# A nanobody against ribosomal protein bL21

The target is large ribosomal subunit protein bL21 from Saprospira: MYAIVEIKGQQFKVSEGQEIFVHRLDAKEGDQVTFDKVLLLAKDDTYQVGQPTVEAKVNTTVLEHLKGDKVIVFKKKRRKGYRKKNGHRQSFTKIKIDSIA

The starting binder is a nanobody (VHH): QVQLQQSGGGLVQAGGSLRLSCAASGRTSSIDYTGWFRQAPGKEREFVGGILWKFKFPTYADSVRGRFTISRDDAKATVYLQMNSLKPEDTAVYYCATDGDNGALTDEEYYDIWGQGTQVTVSS

The predicted pose of the binder on its target:
Amino acid sequence: MYAIVEIKGQQFKVSEGQEIFVHRLDAKEGDQVTFDKVLLLAKDDTYQVGQPTVEAKVNTTVLEHLKGDKVIVFKKKRRKGYRKKNGHRQSFTKIKIDSIA
Amino acid sequence: QVQLQQSGGGLVQAGGSLRLSCAASGRTSSIDYTGWFRQAPGKEREFVGGILWKFKFPTYADSVRGRFTISRDDAKATVYLQMNSLKPEDTAVYYCATDGDNGALTDEEYYDIWGQGTQVTVSS
């Protein structure tokens, strides 16, 4: 089961247990944050689409806050050889997807 | 192991329409989501829309919602971007992209495989 959810103007495909980076949230590490801008909810071979949103919620826990250069380094380390400069383009919050319901 | 070949584009008057194509080859069975991006001169690349392959479910940026439509042809492994009611501000190089990992579908950093780009110019 997964959902497409809109968070801070960006769209994410998320599954339970996944950790993702979103634009900085006004929340503390350990806080629980719920997102309800769910565009699609998919389960097995079926799906629901919203007009504009589905009746579903994405429950998350705030893990940490970081600068954009740290996020880029984490993503690109796995590919090797990628480098991006400057560390204050964007602030991000790492969240864990606790449940989708 | 996936390659994307773009086609379409060109010059059109405001109010007109164009259809862009993004043909995938190679291990196309592994493709999950294909996104469309555009970059106007002097600006950063921005998300336009995309499509989940399994359900043919499109998502759109607010700036193009209602004017652009994204579809997919299973037999040709090709994604289309139908652009209607074009405005001069839609002038850009358009890119399709796929094969991403961990992140926002709307973020260019999500995607590893990119098409070569197609110029669209909308005259007033």

The site lies mainly on the target's strands. The nanobody's CDR2 covers a hydrophobic patch made of target Tyr2, Ile4, Leu39, Leu40, Tyr47 and Val49. CDR3 runs along target Gln10 to Lys13 and presents acidic side chains to target Lys75, Arg79 and Lys84, while CDR1 reaches target Lys13.

Every structure and change in binding described here is a model's prediction, not an observation. Each mutant is made from and compared with the incumbent, the best design so far. Numbering is sequential along each chain, not by an antibody scheme, and residues belong to the nanobody unless assigned to the target.

## The hydrophobic patch and target Phe12

The first mutant combines p.Leu52Ile in CDR2 with p.Ala104Arg in CDR3, and the calculation strongly disfavors it. In the starting design, Leu52 rests on target Tyr2, Ile4 and Leu40, and Ala104 on target Phe12. The mutant has no reliable modelled pose, so its contacts cannot tell us which edit is responsible.

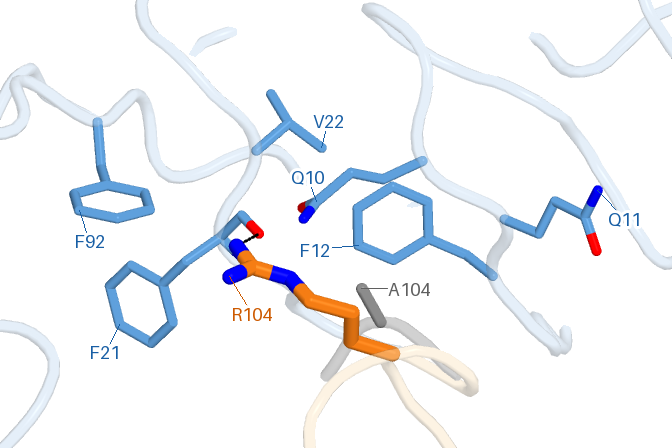
The p.Ala104Arg edit near target Gln10, Gln11 and Phe12, with the old side chain in gray, the new one in orange and target residues in blue. Dashes in these pictures mark polar contacts in a single prediction; the discussion ignores those that don't recur across predictions.

Made alone, p.Leu52Ile is also strongly disfavored. Ile52 keeps target Ile4 but loses Tyr2 and Leu40. The pose shifts, and Phe55, Thr59 and Leu105 each give up some packing. Isoleucine branches closer to the backbone than leucine, so shape probably matters here beyond hydrophobicity. This edit suffices for a large setback, leaving the effect of Arg104 unknown.

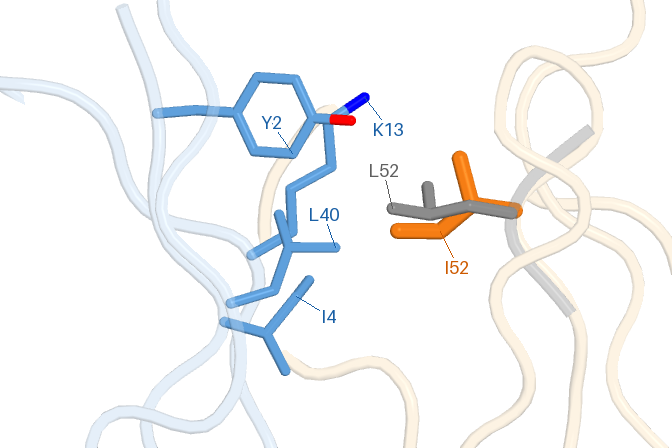
The p.Leu52Ile edit beside target Tyr2, Ile4 and Leu40.

Pairing p.Asp32Glu in CDR1 with p.Ala104Asn gives a mutant the calculation favors. The longer Glu32 preserves the salt bridge to target Lys13. Asn104 still lies against target Phe12, and its amide adds a hydrogen bond to target Gln10, although Thr106 loses one to the backbone of target Gln11. The new bond may help, but neither edit is tested alone. Both enter the incumbent.

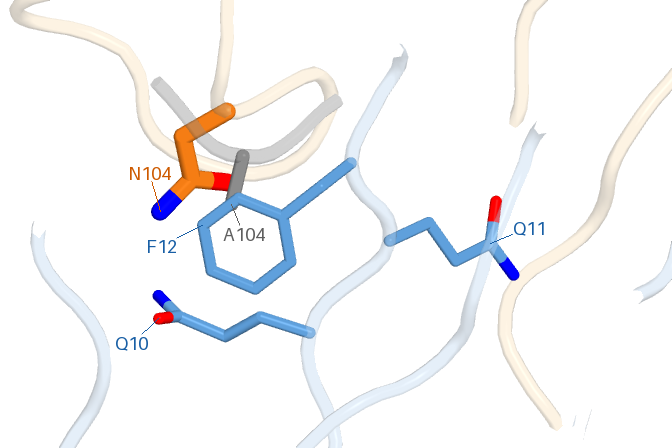
The p.Ala104Asn edit with target Gln10, Gln11 and Phe12.

In CDR2, p.Phe55Ile is favored. The phenylalanine ring spreads over target Ala42, Asp45, Thr46 and Tyr47, whereas isoleucine contacts target Leu40 and Tyr47. The pose shifts, loosening Leu52 from target Ile4 and Leu40. A compact aliphatic group may suit the hydrophobic patch better than a ring extending to its polar edge. Ile55 is carried forward.

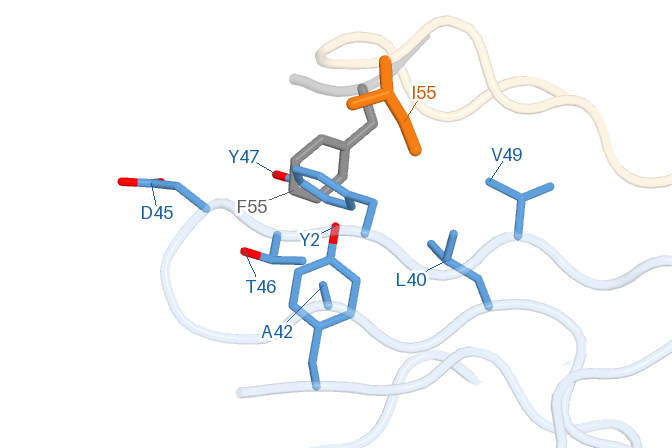
The p.Phe55Ile edit among target Leu40, Ala42, Asp45, Thr46 and Tyr47.

## Target Lys75 and the CDR2 face

The CDR3 edits p.Asp107Tyr and p.Tyr111Asp are together strongly disfavored. In the incumbent, Asp107 forms a salt bridge with target Lys75, and Tyr111 has no lasting target contact. No dependable pose emerges for the mutant. Removing an acid from this basic region could hurt, as could losing an aromatic residue that may support the loop.

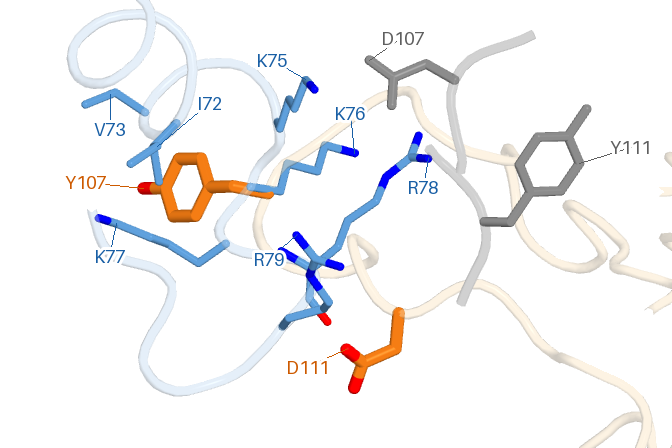
The p.Asp107Tyr and p.Tyr111Asp mutant laid onto the earlier design's pose, near target Lys75, Lys77 and Arg79.

The calculation disfavors p.Leu52Phe combined with p.Asn102Lys in CDR3. Leu52 now only grazes target Tyr2 and Leu40. Its replacement packs on target Ile4, a contact that Phe57 loses. Where Asn102 rests against target Lys13, Lys102 brings a like charge close, and Leu105 loses its packing on that lysine. Crowding and repulsion are both plausible costs.

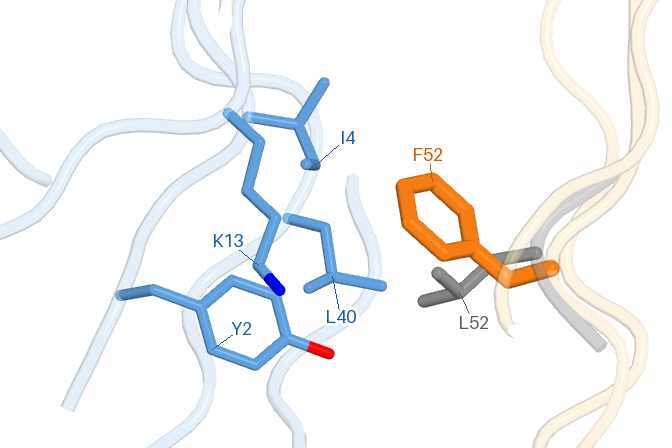
The p.Leu52Phe edit near target Tyr2, Ile4 and Leu40.

A mutant carrying p.Phe57Trp in CDR2 and p.Asp107Phe is strongly disfavored. Trp57 covers the same target residues as Phe57: Ile4, Leu39, Leu40 and Val49. Phe107 trades the salt bridge to target Lys75 for packing on target Gln10 and Phe92, and new contacts appear at Glu44, Asn102 and Thr106. Added contacts thus need not improve predicted binding. Both aromatic replacements of Asp107 accompany large setbacks, though each has a partner edit.

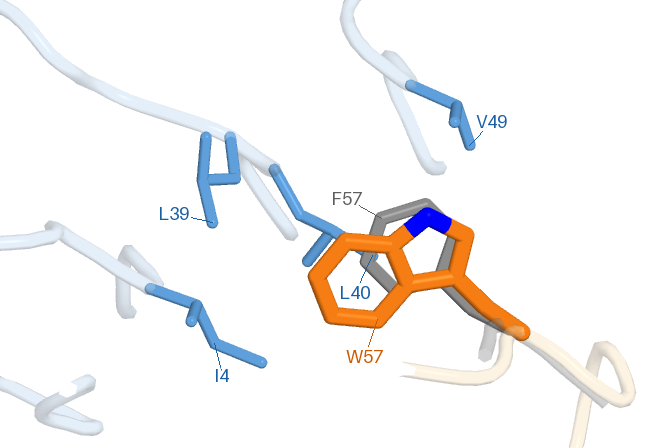
The p.Phe57Trp edit against target Ile4, Leu39, Leu40 and Val49.

The single CDR2 edit p.Thr59Ser is strongly disfavored. Serine retains threonine's hydrogen bond to target Gln11, so the contacts do not explain the result. The missing methyl group may normally fill space or hold the hydroxyl in position.

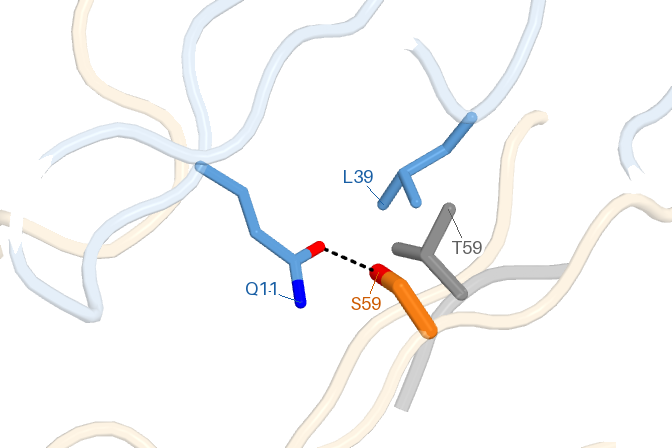
The p.Thr59Ser edit with target Gln11 and Leu39.

## Along CDR3 and across to CDR2

With p.Gly100Asp in CDR3, the calculation is essentially indifferent. Neither residue holds a steady contact with the target. Leu52 regains target Ile4, while Asp107 and Tyr110 lose their contacts with target Lys75. Evidently the Asp107 salt bridge can lapse without a clear net cost. The incumbent keeps Gly100.

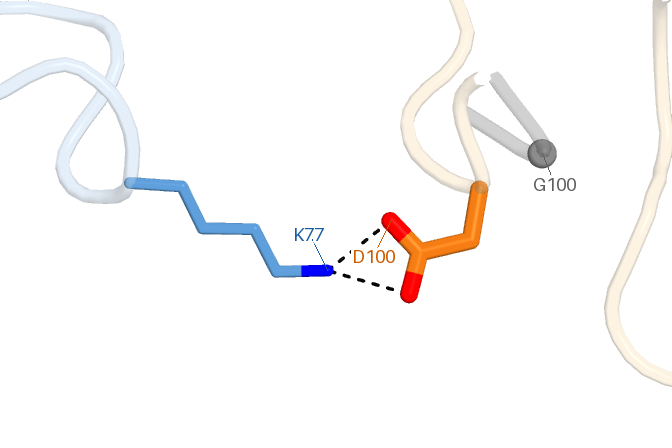
The p.Gly100Asp edit and target Lys77.

Together, p.Gly103Asp and p.Tyr111Gly are strongly disfavored. In the incumbent, Gly103 makes a backbone-to-backbone hydrogen bond with target Lys13, and Tyr111 has no steady partner on the target. The mutant cannot be placed with confidence. Both mutants that replace Tyr111 lose a reliable pose, hinting at a structural role, although Asp103 could also be responsible here.

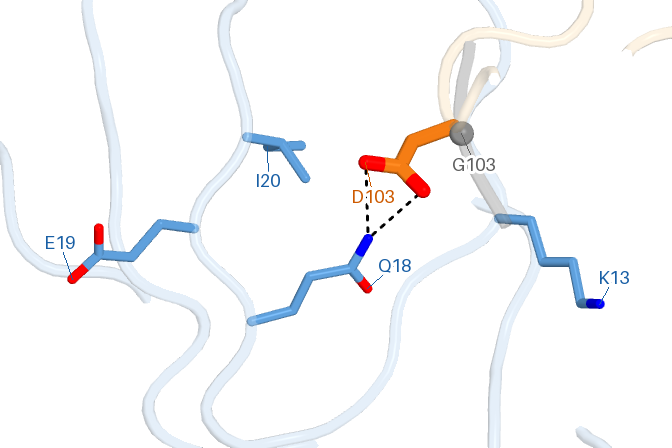
The p.Gly103Asp edit near target Lys13, Gln18, Glu19 and Ile20.

The CDR3 pair p.Asp99Glu and p.Asn102Asp is neither favored nor disfavored. Position 99 makes no steady target contact with either acid. Asp102 replaces simple packing on target Lys13 with a salt bridge, and adds a backbone hydrogen bond to target Gln18. An exposed ion pair may barely repay the cost of shedding water, particularly when Glu32 already serves that lysine in the incumbent. Neither edit is kept.

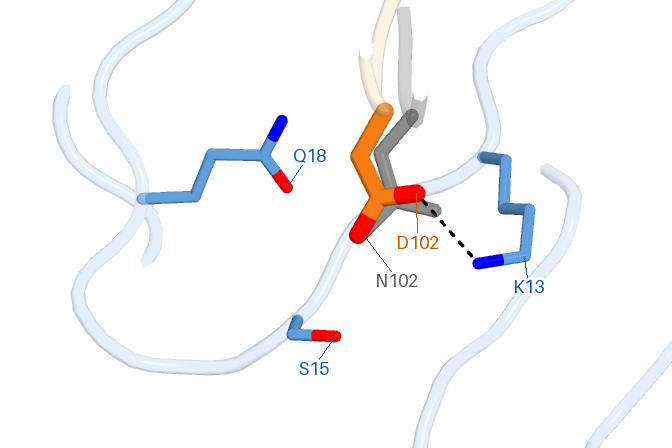
The p.Asn102Asp edit with target Lys13, Ser15 and Gln18.

Back in CDR2, the calculation strongly disfavors p.Leu52Tyr. Although Leu52 only brushes target Tyr2 and Leu40, tyrosine leaves the complex without a trustworthy pose. Considered with isoleucine and phenylalanine, this suggests a space that accepts leucine's shape but accommodates early branching or a ring poorly.

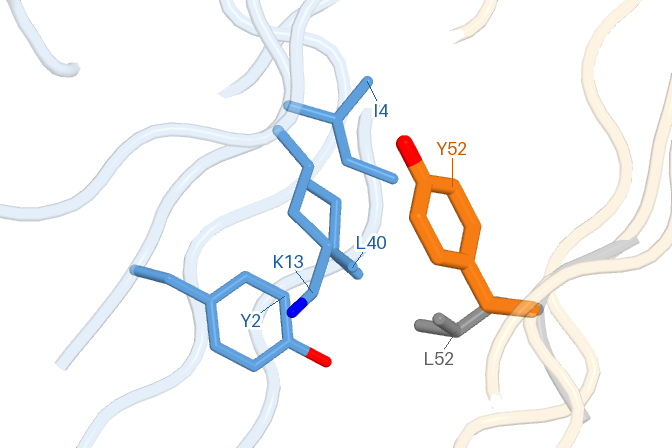
The p.Leu52Tyr mutant laid onto the earlier design's pose, beside target Tyr2, Ile4 and Leu40.

The CDR3 combination of p.Gly103Ile and p.Glu109Asp is favored. Ile103 preserves the backbone hydrogen bond to target Lys13 and adds packing on target Ile20, a hydrophobic neighbor that would plausibly suit aspartate less well. Glu109 packs on target Lys75 and Tyr82 and hydrogen-bonds to the tyrosine. The shorter Asp109 leaves that tyrosine but stays against the lysine, now with a salt bridge. Either edit could supply the gain, and both join the incumbent.

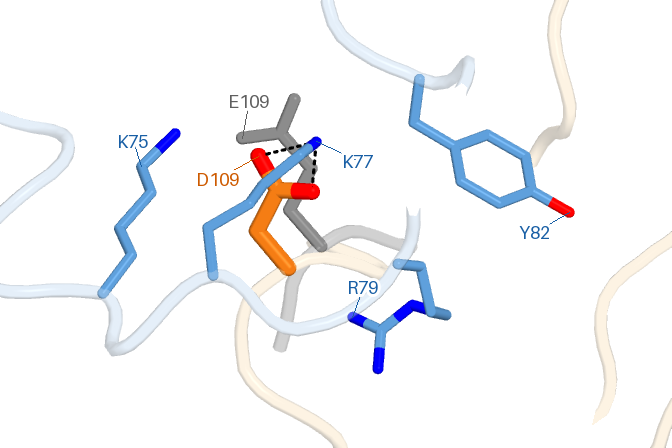
The p.Glu109Asp edit among target Lys75, Lys77, Arg79 and Tyr82.

## The rim of the interface

Combining p.Trp53Val in CDR2 with p.Glu108Pro in CDR3 leaves the calculation about level. Neither position has a steady target contact before or after, which may explain the tolerance for such different side chains. Thr59 gains packing on target Ile4, and Asp109 loses its salt bridge to target Lys75. The incumbent stands.

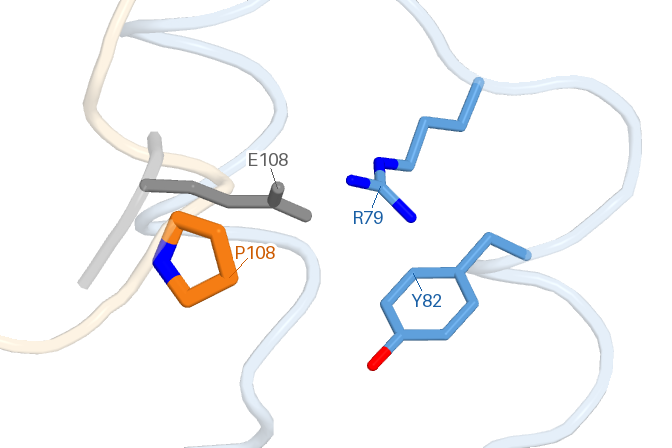
The p.Glu108Pro edit with target Arg79 and Tyr82.

In CDR1, p.Tyr33Arg is disfavored. Tyr33 makes only glancing contact with target Gln11, and Arg33 has no steady contact. Thr59 gains packing on that glutamine, but Glu32 and Leu105 lose their contacts with target Lys13, and Lys54 loses its salt bridge to target Asp45. The tyrosine may therefore help by positioning its neighbors.

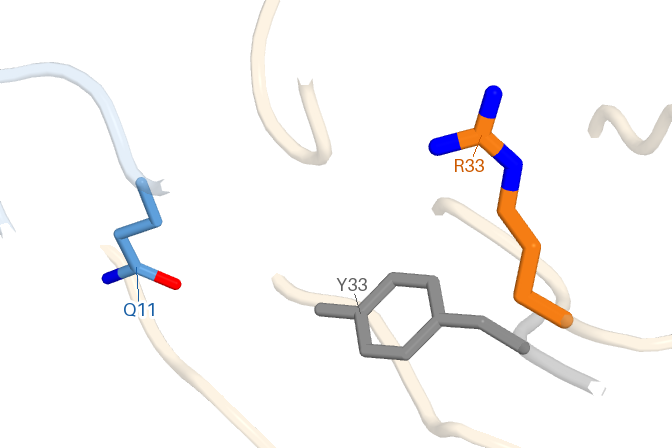
The p.Tyr33Arg edit near target Gln11.

The calculation shows no real preference for p.Lys56Gly in CDR2 with p.Asn102Val. Position 56 has no lasting target contact in either form. Val102 packs on target Lys13, which Asn102 now only skims. Glu32 also gains packing on that lysine while Leu105 loses it, so contacts seem merely redistributed. These edits are not retained.

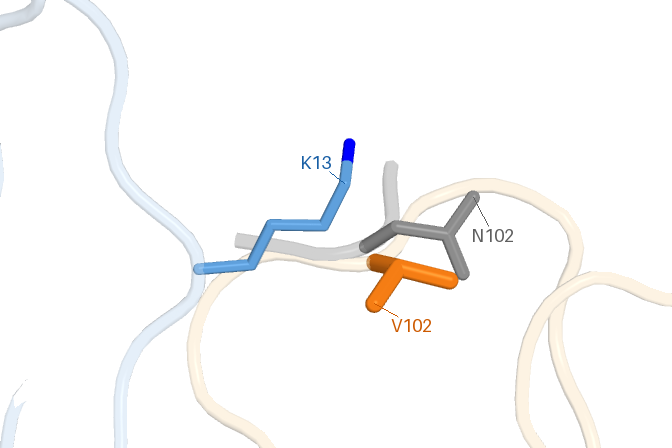
The p.Asn102Val edit beside target Lys13.

## The assembled interface

The best design overall carries p.Asp32Glu, p.Phe55Ile, p.Gly103Ile, p.Ala104Asn and p.Glu109Asp. The calculation favors it over the start by a large margin and models its interface confidently.

Its sequence is: QVQLQQSGGGLVQAGGSLRLSCAASGRTSSIEYTGWFRQAPGKEREFVGGILWKIKFPTYADSVRGRFTISRDDAKATVYLQMNSLKPEDTAVYYCATDGDNINLTDEDYYDIWGQGTQVTVSS

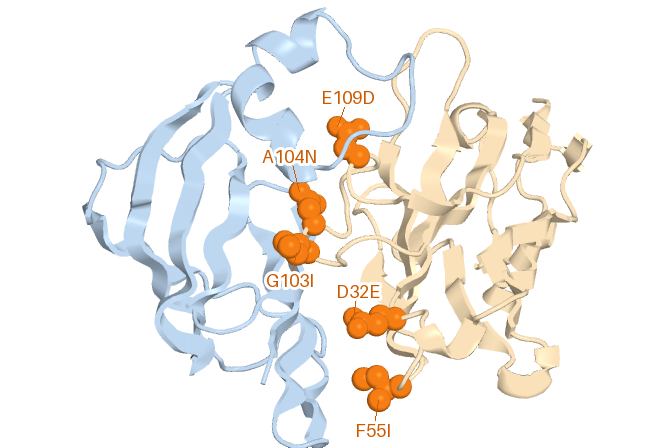
The whole final complex, with the target in pale blue, the binder in pale orange and side chains that differ from the start as orange spheres.

On the hydrophobic patch, the predictions favor well-fitted nonpolar side chains: Ile55 against target Leu40 and Tyr47, Phe57 over target Ile4, Leu39, Leu40 and Val49, and leucine at 52 despite its light contact. Thr59 is preferred to serine beside target Gln11, and Lys54 pairs with target Asp45.

Along the target's Gln10 to Lys13 strand, the favored design makes backbone hydrogen bonds through Tyr60, Ile103 and Leu105, supported by Thr106. It places a hydrophobe at 103 toward target Ile20, a small amide at 104 toward target Gln10 and Phe12, and Leu105 against target Ile4, Gln11 and Lys13. Acids meet the target's lysines, with Glu32 at Lys13, and Asp107 and Asp109 at Lys75, where Tyr110 also packs. The retained edits at 32, 103, 104 and 109 are supported only as pairs.

The predictions argue against isoleucine or aromatic rings at 52, serine at 59 and arginine at 33. Less certainly, because the edits come in pairs, they discourage lysine at 102, aspartate at 103, tryptophan at 57, aromatics at 107 and removal of Tyr111. The added acids tried at 100 and 102 bring no predicted gain, so this target appears to reward precise fit more than extra charge.